# Side-chain swaps in a minibinder against a flavin oxidoreductase

The target was a flavin oxidoreductase from Actinomycetes.

Target sequence: MPSPAHPPIHLTAAERAESLPAETFRSAFRMHPSGVAVVTADLGGRPVAITVSSLASVSAEPPLIVFSVSSKASSSSVLRQADSVVIHMVGSDQLWLARLGATSGVDRFADTSAWTRLATGEPVFTAAPAWVRGKVVSRIEAGEASIFVVHAVSAAVPEGAAEPASAPLVYHSRTWHRLDERSKLA

Starting binder sequence: GAAGANENSTFDELLEGIRELVGEDTRSSDLKAIALARIVHEKATEKDQKPLAKAANLLQVVRSQGKDDPEIRDQARDAMSLLFDKLGDYGFDQ

This is the structural model for those sequences.
């Protein structure tokens, strides 16, 4: 059963009238660079995957994560009902996966060699260098998006030396970038 | 057949050619399917969402069929990336 939903975020007509125009808001956030993650879930054998640029660590103790998804995304209905998710950390070598989860109208699971299921049912894309599985503890409807708070319960994380599997991936101004030696400031 | 499609072919002819080649499931037919998918990309604009998406889905099957062949797997992924460029990354940029 899904977690109890919090009351939706509602603005009065007067408050909505004070809003920044949507295009101005989008233009401002086009300036903001973000990391990306790929979130997967399953509902009764219906797997979903979606790329998000809204992932944030909220707390380490307890371990809590937040992300948001457009209410209009096809993945949204499964995500609102699934009890758990897998959050994949992706680098520049997994740009194909980040793009797959961000592209409408494709079957994100058609390549059966790219993913497997956890015993609990969630898809895992095996090329991801790390992932965290968590239980959804809160869902908040906020305008045209749903916010998910996730309690992390298991993970696959690389051990050993700090040699990166791939350079970090950044999304900025509708463009994908990698961080490398040339981007270092110190 | 449709496997002989080229840049003068319609999207339907190109996609049918890719489907036939994917169904043959040989190394040679998979490489040809990738080549036809690149032609779909070259012919399409960002307005041609359906043929772009259908080609990308077929290349996912090629990648699965060629899972043990790095050339097929990587070339299918590269061609998919081109298709994704025209399909756009709209889920979190909106």
């Amino acid at each position: 059963m899904p977690s109890p939903a919090h009351p939706p975020i509602h603005l009065t007509a007067a408050e909505r009238a004070e809003s920044l125009p949507a295009e101005t808001f989008r233009s401002a956030f086009r300036m903001h660079p973000s990391g990306v993650a790929v979130v997967t879930a399953d509902l009764g054998g219906r797997p979903v995957a979606i790329t998000v640029s809204s992932l944030a660590s909220v707390s380490a103790e307890p371990p809590l994560i937040v992300f948001s998804v457009s209410s209009k995304a096809s993945s949204s209905s499964v995500l609102r009902q699934a009890d758990s998710v897998v959050i994949h950390m992706v680098g520049s070598d997994q740009l194909w996966l980040a793009r797959l989860g961000a592209t409408s109208g494709v079957d994100r699971f058609a390549d059966t060699s790219a993913w497997t299921r956890l015993a609990t049912g969630e898809p895992v894309f095996t090329a991801a260098p790390a992932w965290v599985r968590g239980k959804v503890v809160s869902r908040i409807e906020a305008g045209e998006a749903s916010i998910f708070v996730v309690h992390a319960v298991s993970a696959a994380v690389p051990e050993g030396a700090a040699e990166p599997a791939s350079a970090p991936l950044v999304y900025h101004s509708r463009t994908w970038h990698r961080l490398d030696e040339r981007s270092k400031l110190a | 057949g449709a496997a002989g499609a080229n840049e003068n072919s319609t999207f339907d002819e190109l996609l049918e050619g890719i489907r036939e080649l994917v169904g043959e499931d040989t190394r040679s037919s998979d490489l040809k399917a990738i080549a036809l998918a690149r032609i779909v990309h070259e012919k399409a604009t960002e307005k041609d969402q359906k043929p772009l998406a259908k080609a990308a889905n077929l290349l996912q099957v090629v990648r699965s069929q060629g899972k043990d062949d790095p050339e097929i797997r990587d070339q299918a992924r590269d061609a998919m990336s081109l298709l994704f460029d025209k399909l756009g990354d709209y889920g979190f940029d909106q």

All structures and binding changes were computed rather than measured, and each outcome reflects how a structure prediction model judged that variant's interface.

## Trial 1: Ser81 to Leu

Swapping Ser81 to Leu, in the binder's fourth helix, gave a far better predicted binder than the starting design. Serine had formed a hydrogen bond with the target's Arg99, whereas leucine rested against that residue. Elsewhere, the binder's Asp89 and Tyr90 reached target Ala102, the latter through a hydrogen bond between backbones, and binder Arg63 lost contact with target Trp96.

Arginine has a stretch of hydrocarbon beneath its charged tip, and covering that surface may have been worth more than an exposed hydrogen bond, for which water competes. Leu81 was carried forward.

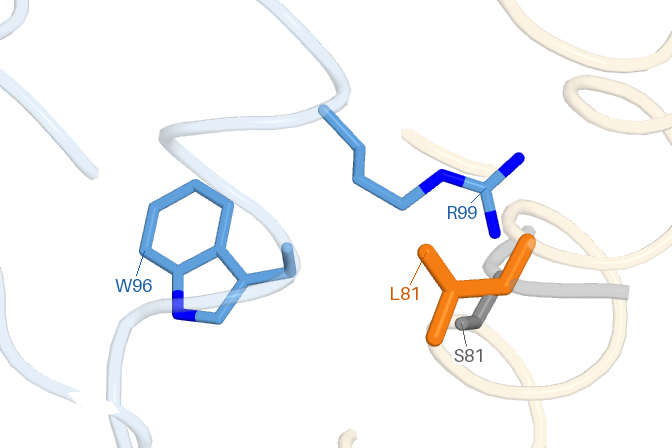
Ser81 to Leu, with the old side chain in gray, the new one in orange, and target Trp96 and Arg99 in blue. Each close-up shows one of several predicted models, with close polar atoms joined by dashes; the text follows the consensus of the predictions, so the two can differ.

## Trial 2: Ser64 to Arg

With Ser64 changed to Arg in its third helix, the variant was a poorer predicted binder than the best design so far. Serine had touched target Asp111 and hydrogen-bonded to target Thr112. Arginine stayed against Asp111 and reached target Ser113, but it gave up the hydrogen bond and formed no salt bridge. Opposite charges need suitable geometry to pair, and this long side chain probably fitted the site badly. Ser64 stayed.

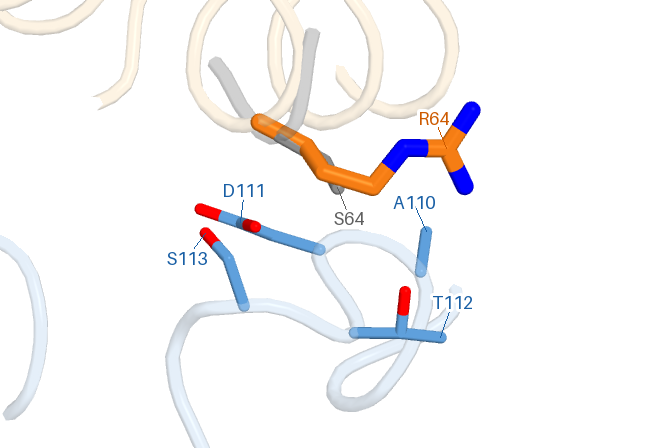
Ser64 to Arg, beside target Ala110, Asp111, Thr112 and Ser113.

## Trial 3: Ser64 to His

At the same binder position, Ser64 to His produced a far poorer predicted binder. Histidine kept the contact with target Asp111 and traded the hydrogen bond to target Thr112 for one to the backbone of target Ser113. As in the previous trial, binder Asp93 lost touch with target Tyr171. Both results suggested that bulk was unwelcome at position 64, with a rigid ring perhaps harder to accommodate than a flexible chain. The swap was dropped.

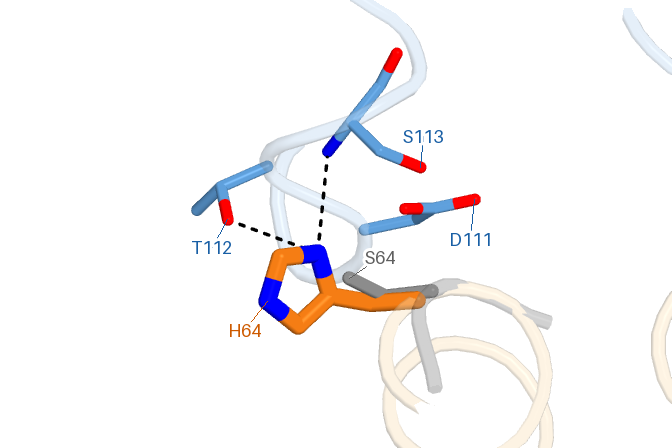
Ser64 to His, with target Asp111, Thr112 and Ser113.

## Trial 4: Asp85 to Arg

Changing Asp85 to Arg in the fourth helix made the design a poorer predicted binder. Aspartate had formed a salt bridge with target Arg99, and the swap put two positive charges close together instead. The binder's Asp89 picked up a salt bridge to Arg99 and a hydrogen bond to target Trp176, but these apparently did not make up for turning an attraction into a repulsion. Asp85 was retained.

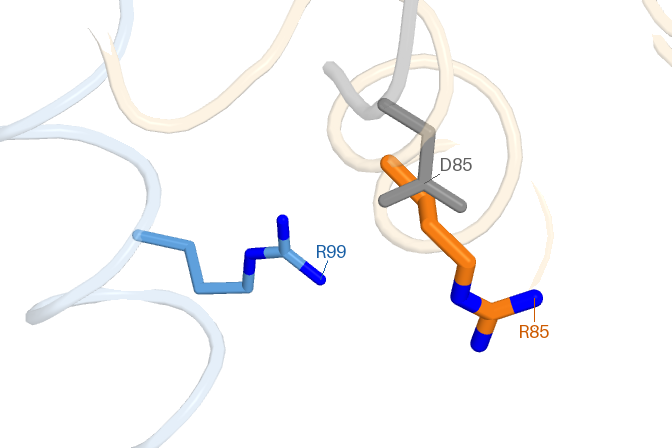
Asp85 to Arg, next to target Arg99.

## Trial 5: Arg63 to Ala

Arg63 to Ala, in the third helix, yielded a better predicted binder. Arginine had held a salt bridge with target Asp111, while alanine only grazed that residue and target Ser113. However, the binder's Arg77 now paired with Asp111, and its Leu81 gained contact with target Leu95. The hydrogen bond from binder Ser64 to target Thr112 disappeared, as did the contact between binder Asp93 and target Tyr171.

Removing a long side chain may have let the helices settle more comfortably while another arginine took over its partner. A salt bridge can be dispensable when a substitute is within reach. Ala63 joined Leu81 in the best design so far.

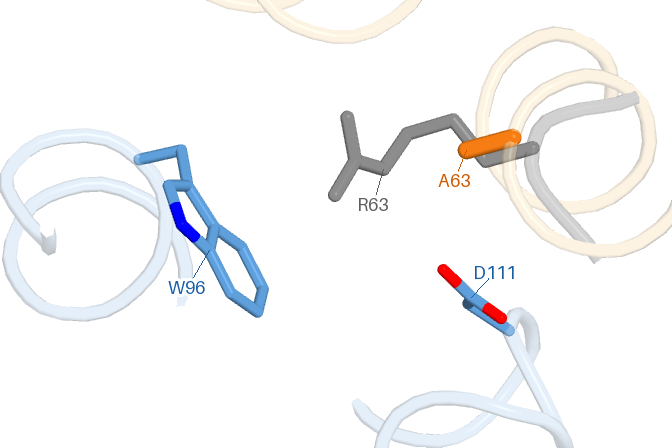
Arg63 to Ala, with target Trp96 and Asp111.

## Trial 6: Asp89 to Glu

The loop swap Asp89 to Glu left the design about as good a predicted binder as before. Aspartate had hydrogen-bonded to target Trp176, and glutamate, one carbon longer, formed a salt bridge with target Arg99 instead. One polar interaction seemed to have replaced another of similar worth. The swap was not kept.

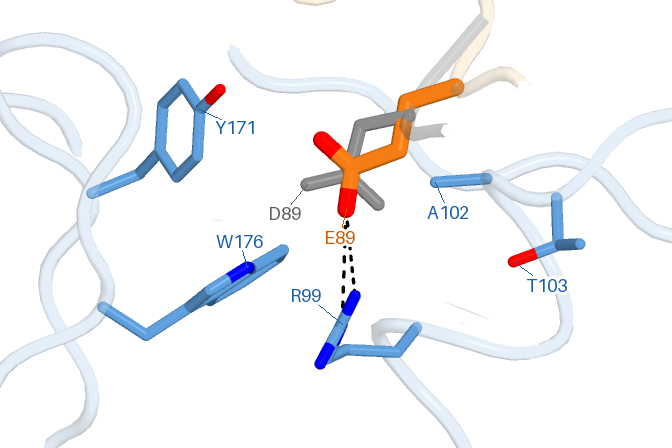
Asp89 to Glu, among target Arg99, Ala102, Thr103, Tyr171 and Trp176.

## Trial 7: Phe92 to Tyr

Phe92 to Tyr, in the binder's terminal loop, gave neither a better nor a poorer predicted binder. Phenylalanine had nestled among the target's Val36, Thr51, Val52, Ser53, Ala102, Tyr171 and Trp176, but tyrosine made no consistent contact with the target. Its extra hydroxyl may have been awkward to bury in that partly hydrophobic site. The contacts did not explain why losing so much cost so little. Phe92 remained.

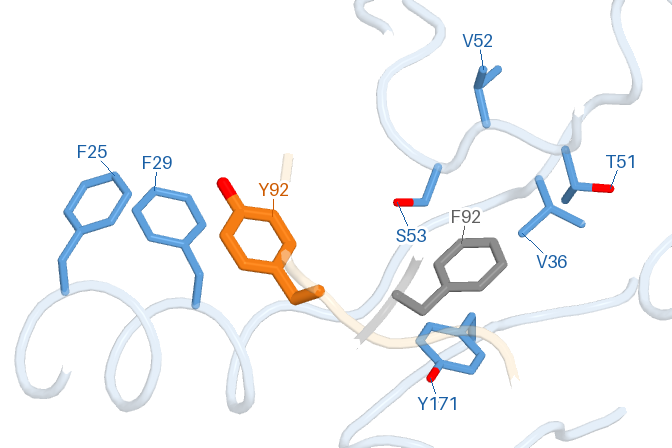
Phe92 to Tyr, with target Phe25, Phe29, Val36, Thr51, Val52, Ser53 and Tyr171.

## Trial 8: Asp85 to Leu

When Asp85 was swapped to Leu, the result was a poorer predicted binder. The salt bridge from the binder's fourth helix to target Arg99 vanished, and leucine only brushed the arginine. Since a neutral and a positive replacement had both done harm, the negative charge itself probably mattered. Leucine had helped beside the same arginine at binder position 81, so its value depended on where it sat. Asp85 stayed.

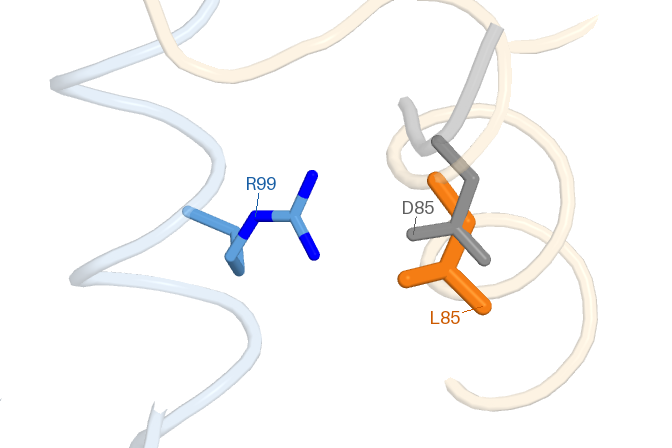
Asp85 to Leu, beside target Arg99.

## Trial 9: Gln60 to Arg

Gln60 to Arg, in the third helix, made a far poorer predicted binder. Glutamine had lain against the target's Leu100, Ala110 and Asp111 and hydrogen-bonded to the backbone of its Asp107. With arginine, the binder could not be placed reliably on the target, so no new contacts could be read. A longer, charged side chain plausibly could not fit where the neutral amide had. The swap was discarded.

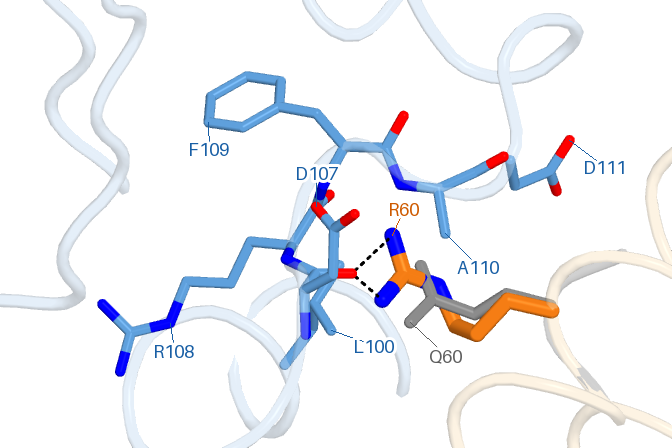
Gln60 to Arg, with target Leu100 and the loop from Asp107 to Asp111.

## Trial 10: Lys67 to Gln

After Lys67 was changed to Gln, in the loop following the third helix, the variant was a comparable predicted binder. Both side chains leaned on target Ser113, which suggested that this contact did not need a positive charge. The best design so far kept Lys67.

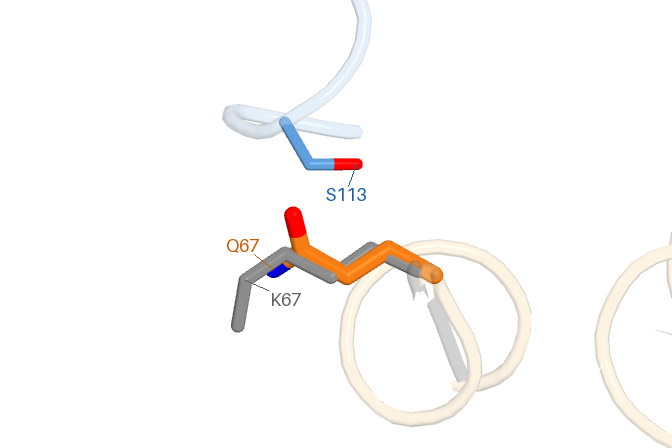
Lys67 to Gln, near target Ser113.

## Trial 11: Ala56 to Val

The third-helix swap Ala56 to Val resulted in a better predicted binder. Alanine had scarcely reached target Val106, whereas valine sat against it. Elsewhere, binder Leu81 gained contact with target Trp96, the backbone of binder Phe84 hydrogen-bonded to target Arg99, and binder Asp89 settled against target Trp176.

Valine's additional methyl groups probably filled a gap beside a hydrophobic partner, and the other gains were consistent with a snugger fit overall. Val56 was carried forward with Ala63 and Leu81.

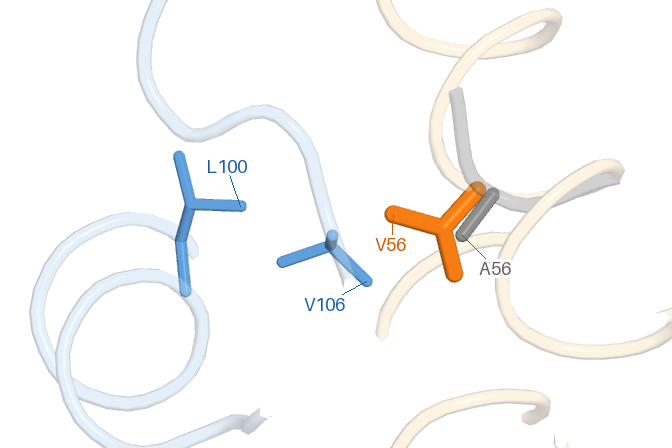
Ala56 to Val, with target Leu100 and Val106.

## Trial 12: Gln60 to Ile

Swapping Gln60 to Ile gave a poorer predicted binder than the best design so far. Isoleucine still touched the target's Ala110 and Asp111 but lost its Leu100 and the hydrogen bond to its Asp107 backbone. Binder Asn57 shifted from Asp107 to target Val106, and binder Ser64 gained a hydrogen bond to Asp111.

An isoleucine side chain cannot form hydrogen bonds. Together with the arginine result, this suggested that the site favored both the length and the amide of glutamine, which was retained.

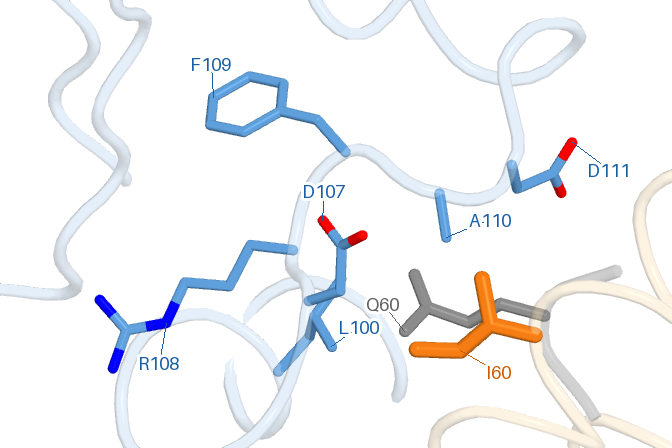
Gln60 to Ile, beside target Leu100 and the loop from Asp107 to Asp111.

## Trial 13: Asp93 to Tyr

Asp93 to Tyr, near the end of the binder, produced a predicted binder of about the same quality. Aspartate's salt bridge with target Arg174 gave way to a contact between the new ring and target Tyr171, while binder Asp89 moved from target Trp176 to target Ala102. The aromatic contact may have offset the losses, or the salt bridge may have contributed little. The swap was not adopted.

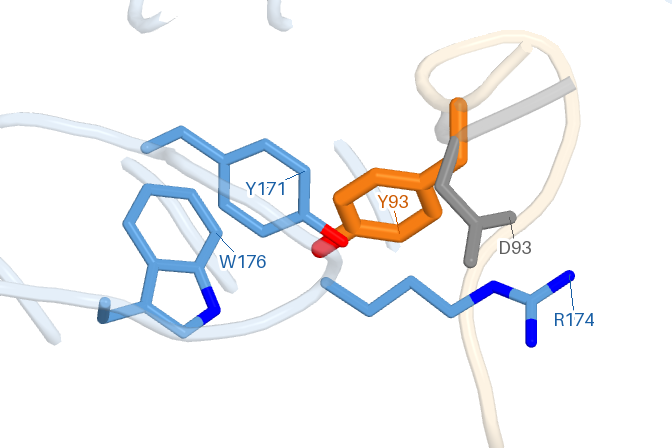
Asp93 to Tyr, with target Tyr171, Arg174 and Trp176.

## Trial 14: Asp93 to Asn

With Asp93 changed to Asn, the design was again no better or poorer as a predicted binder. The neutral amide lost the salt bridge to target Arg174 and only skimmed target Ser53. Little replaced the charge pair this time, which supported the idea that it mattered little, as is common near flexible chain ends. Asp93 was left in place.

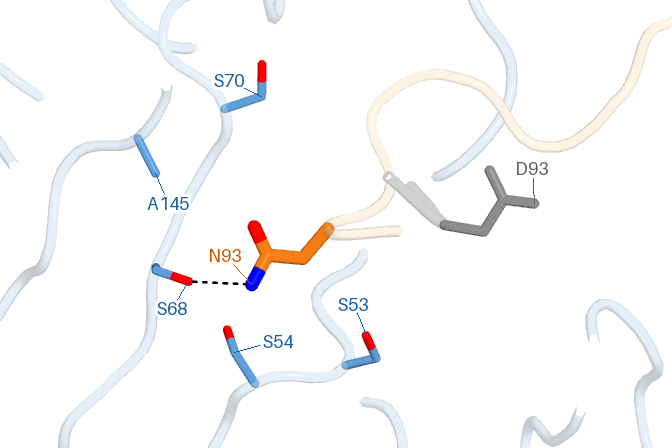
Asp93 to Asn, with the old binder laid onto the new pose near target Ser53, Ser54, Ser68, Ser70 and Ala145.

## Trial 15: Ser64 to Ala

Ser64 to Ala, in the third helix, gave a roughly equivalent predicted binder. Either residue touched target Asp111, and serine's hydrogen bond to target Thr112 was already absent from the best design so far. Set beside the arginine and histidine trials, which were made on an earlier design, this pointed to small size mattering more than the hydroxyl. Ser64 remained.

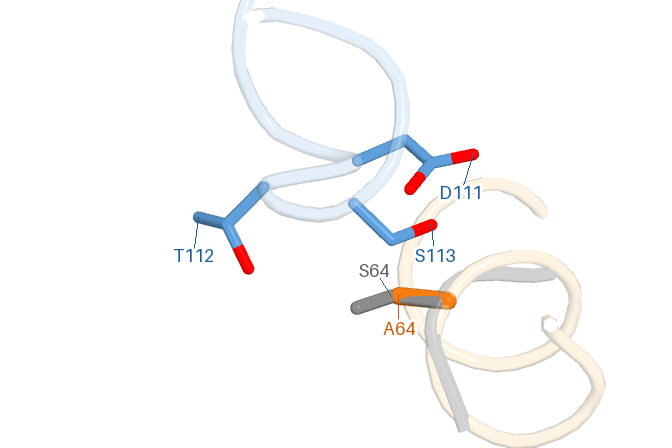
Ser64 to Ala, next to target Asp111, Thr112 and Ser113.

## Trial 16: Gln94 to Lys

At the binder's last residue, Gln94 to Lys left it much the same as a predicted binder. Glutamine had made only glancing contact with target Arg26, and lysine found no lasting partner. The position probably had little to lose, and the swap was not carried forward.

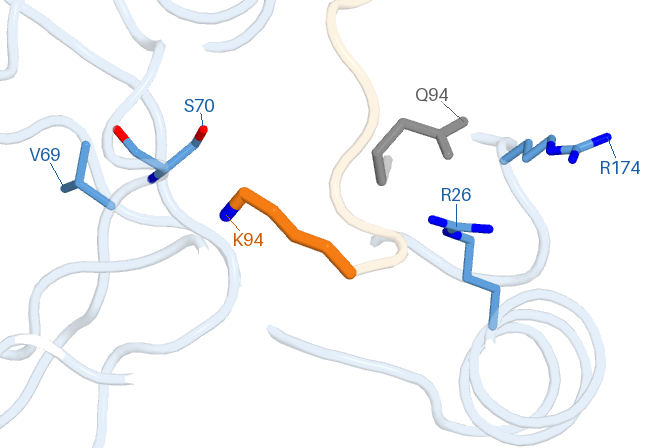
Gln94 to Lys, with target Arg26, Val69, Ser70 and Arg174.

## Trial 17: Glu46 to Asp

Changing Glu46 to Asp, in a binder loop, yielded a similarly good predicted binder. Neither residue engaged the target consistently, and although binder Tyr90 lost contact with target Ser104, there was no apparent cost. Keeping the same charge away from the interface would be expected to change little. Glu46 stayed.

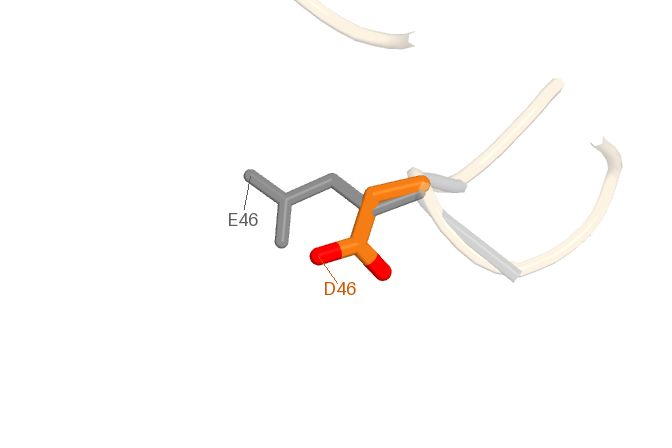
Glu46 to Asp, with no target residue close enough to be drawn.

## The final design and what the target wants

The best design overall came from trial 11 and combined Ser81 to Leu, Arg63 to Ala and Ala56 to Val. It was a far better predicted binder than the start, and its interface was modelled with confidence.

Final binder sequence: GAAGANENSTFDELLEGIRELVGEDTRSSDLKAIALARIVHEKATEKDQKPLAKAVNLLQVVASQGKDDPEIRDQARDAMLLLFDKLGDYGFDQ

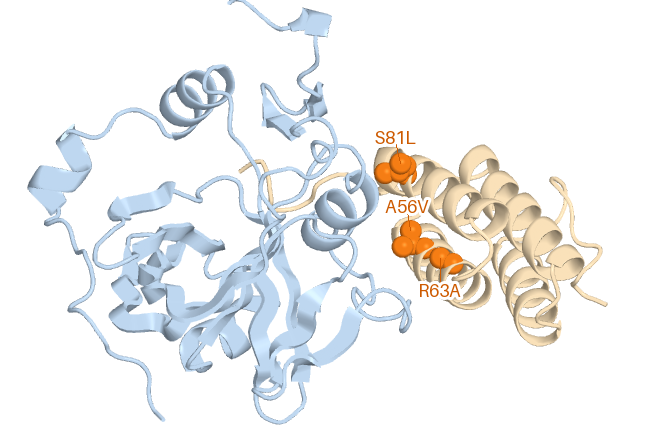
The final complex, with the target in pale blue, the binder in pale orange, and the side chains that differ from the start as orange spheres.

On the binder's fourth helix, the predictions favored hydrophobic leucine at position 81, against target Leu95, Trp96 and Arg99, and a negative charge at 85 to pair with Arg99. On the third helix, they favored valine at 56 against target Val106, glutamine at 60 to reach the backbone of target Asp107, and small residues at 63 and 64, with binder Arg77 supplying the salt bridge to target Asp111.

The binder's Asn57, Arg77, Phe84, Leu87 and Tyr90 also lined the interface but were never swapped, so their requirements remained untested. Its loop positions 67, 89, 92, 93 and 94 tolerated the swaps tried, despite the extensive contacts of Phe92.

The changes to avoid, according to the predictions, were bulk at position 64, the loss of glutamine at 60, and a neutral or positive residue at 85. They favored close hydrophobic contact from both helices, with the hydrogen bond of Gln60 and the salt bridge of Asp85 left intact.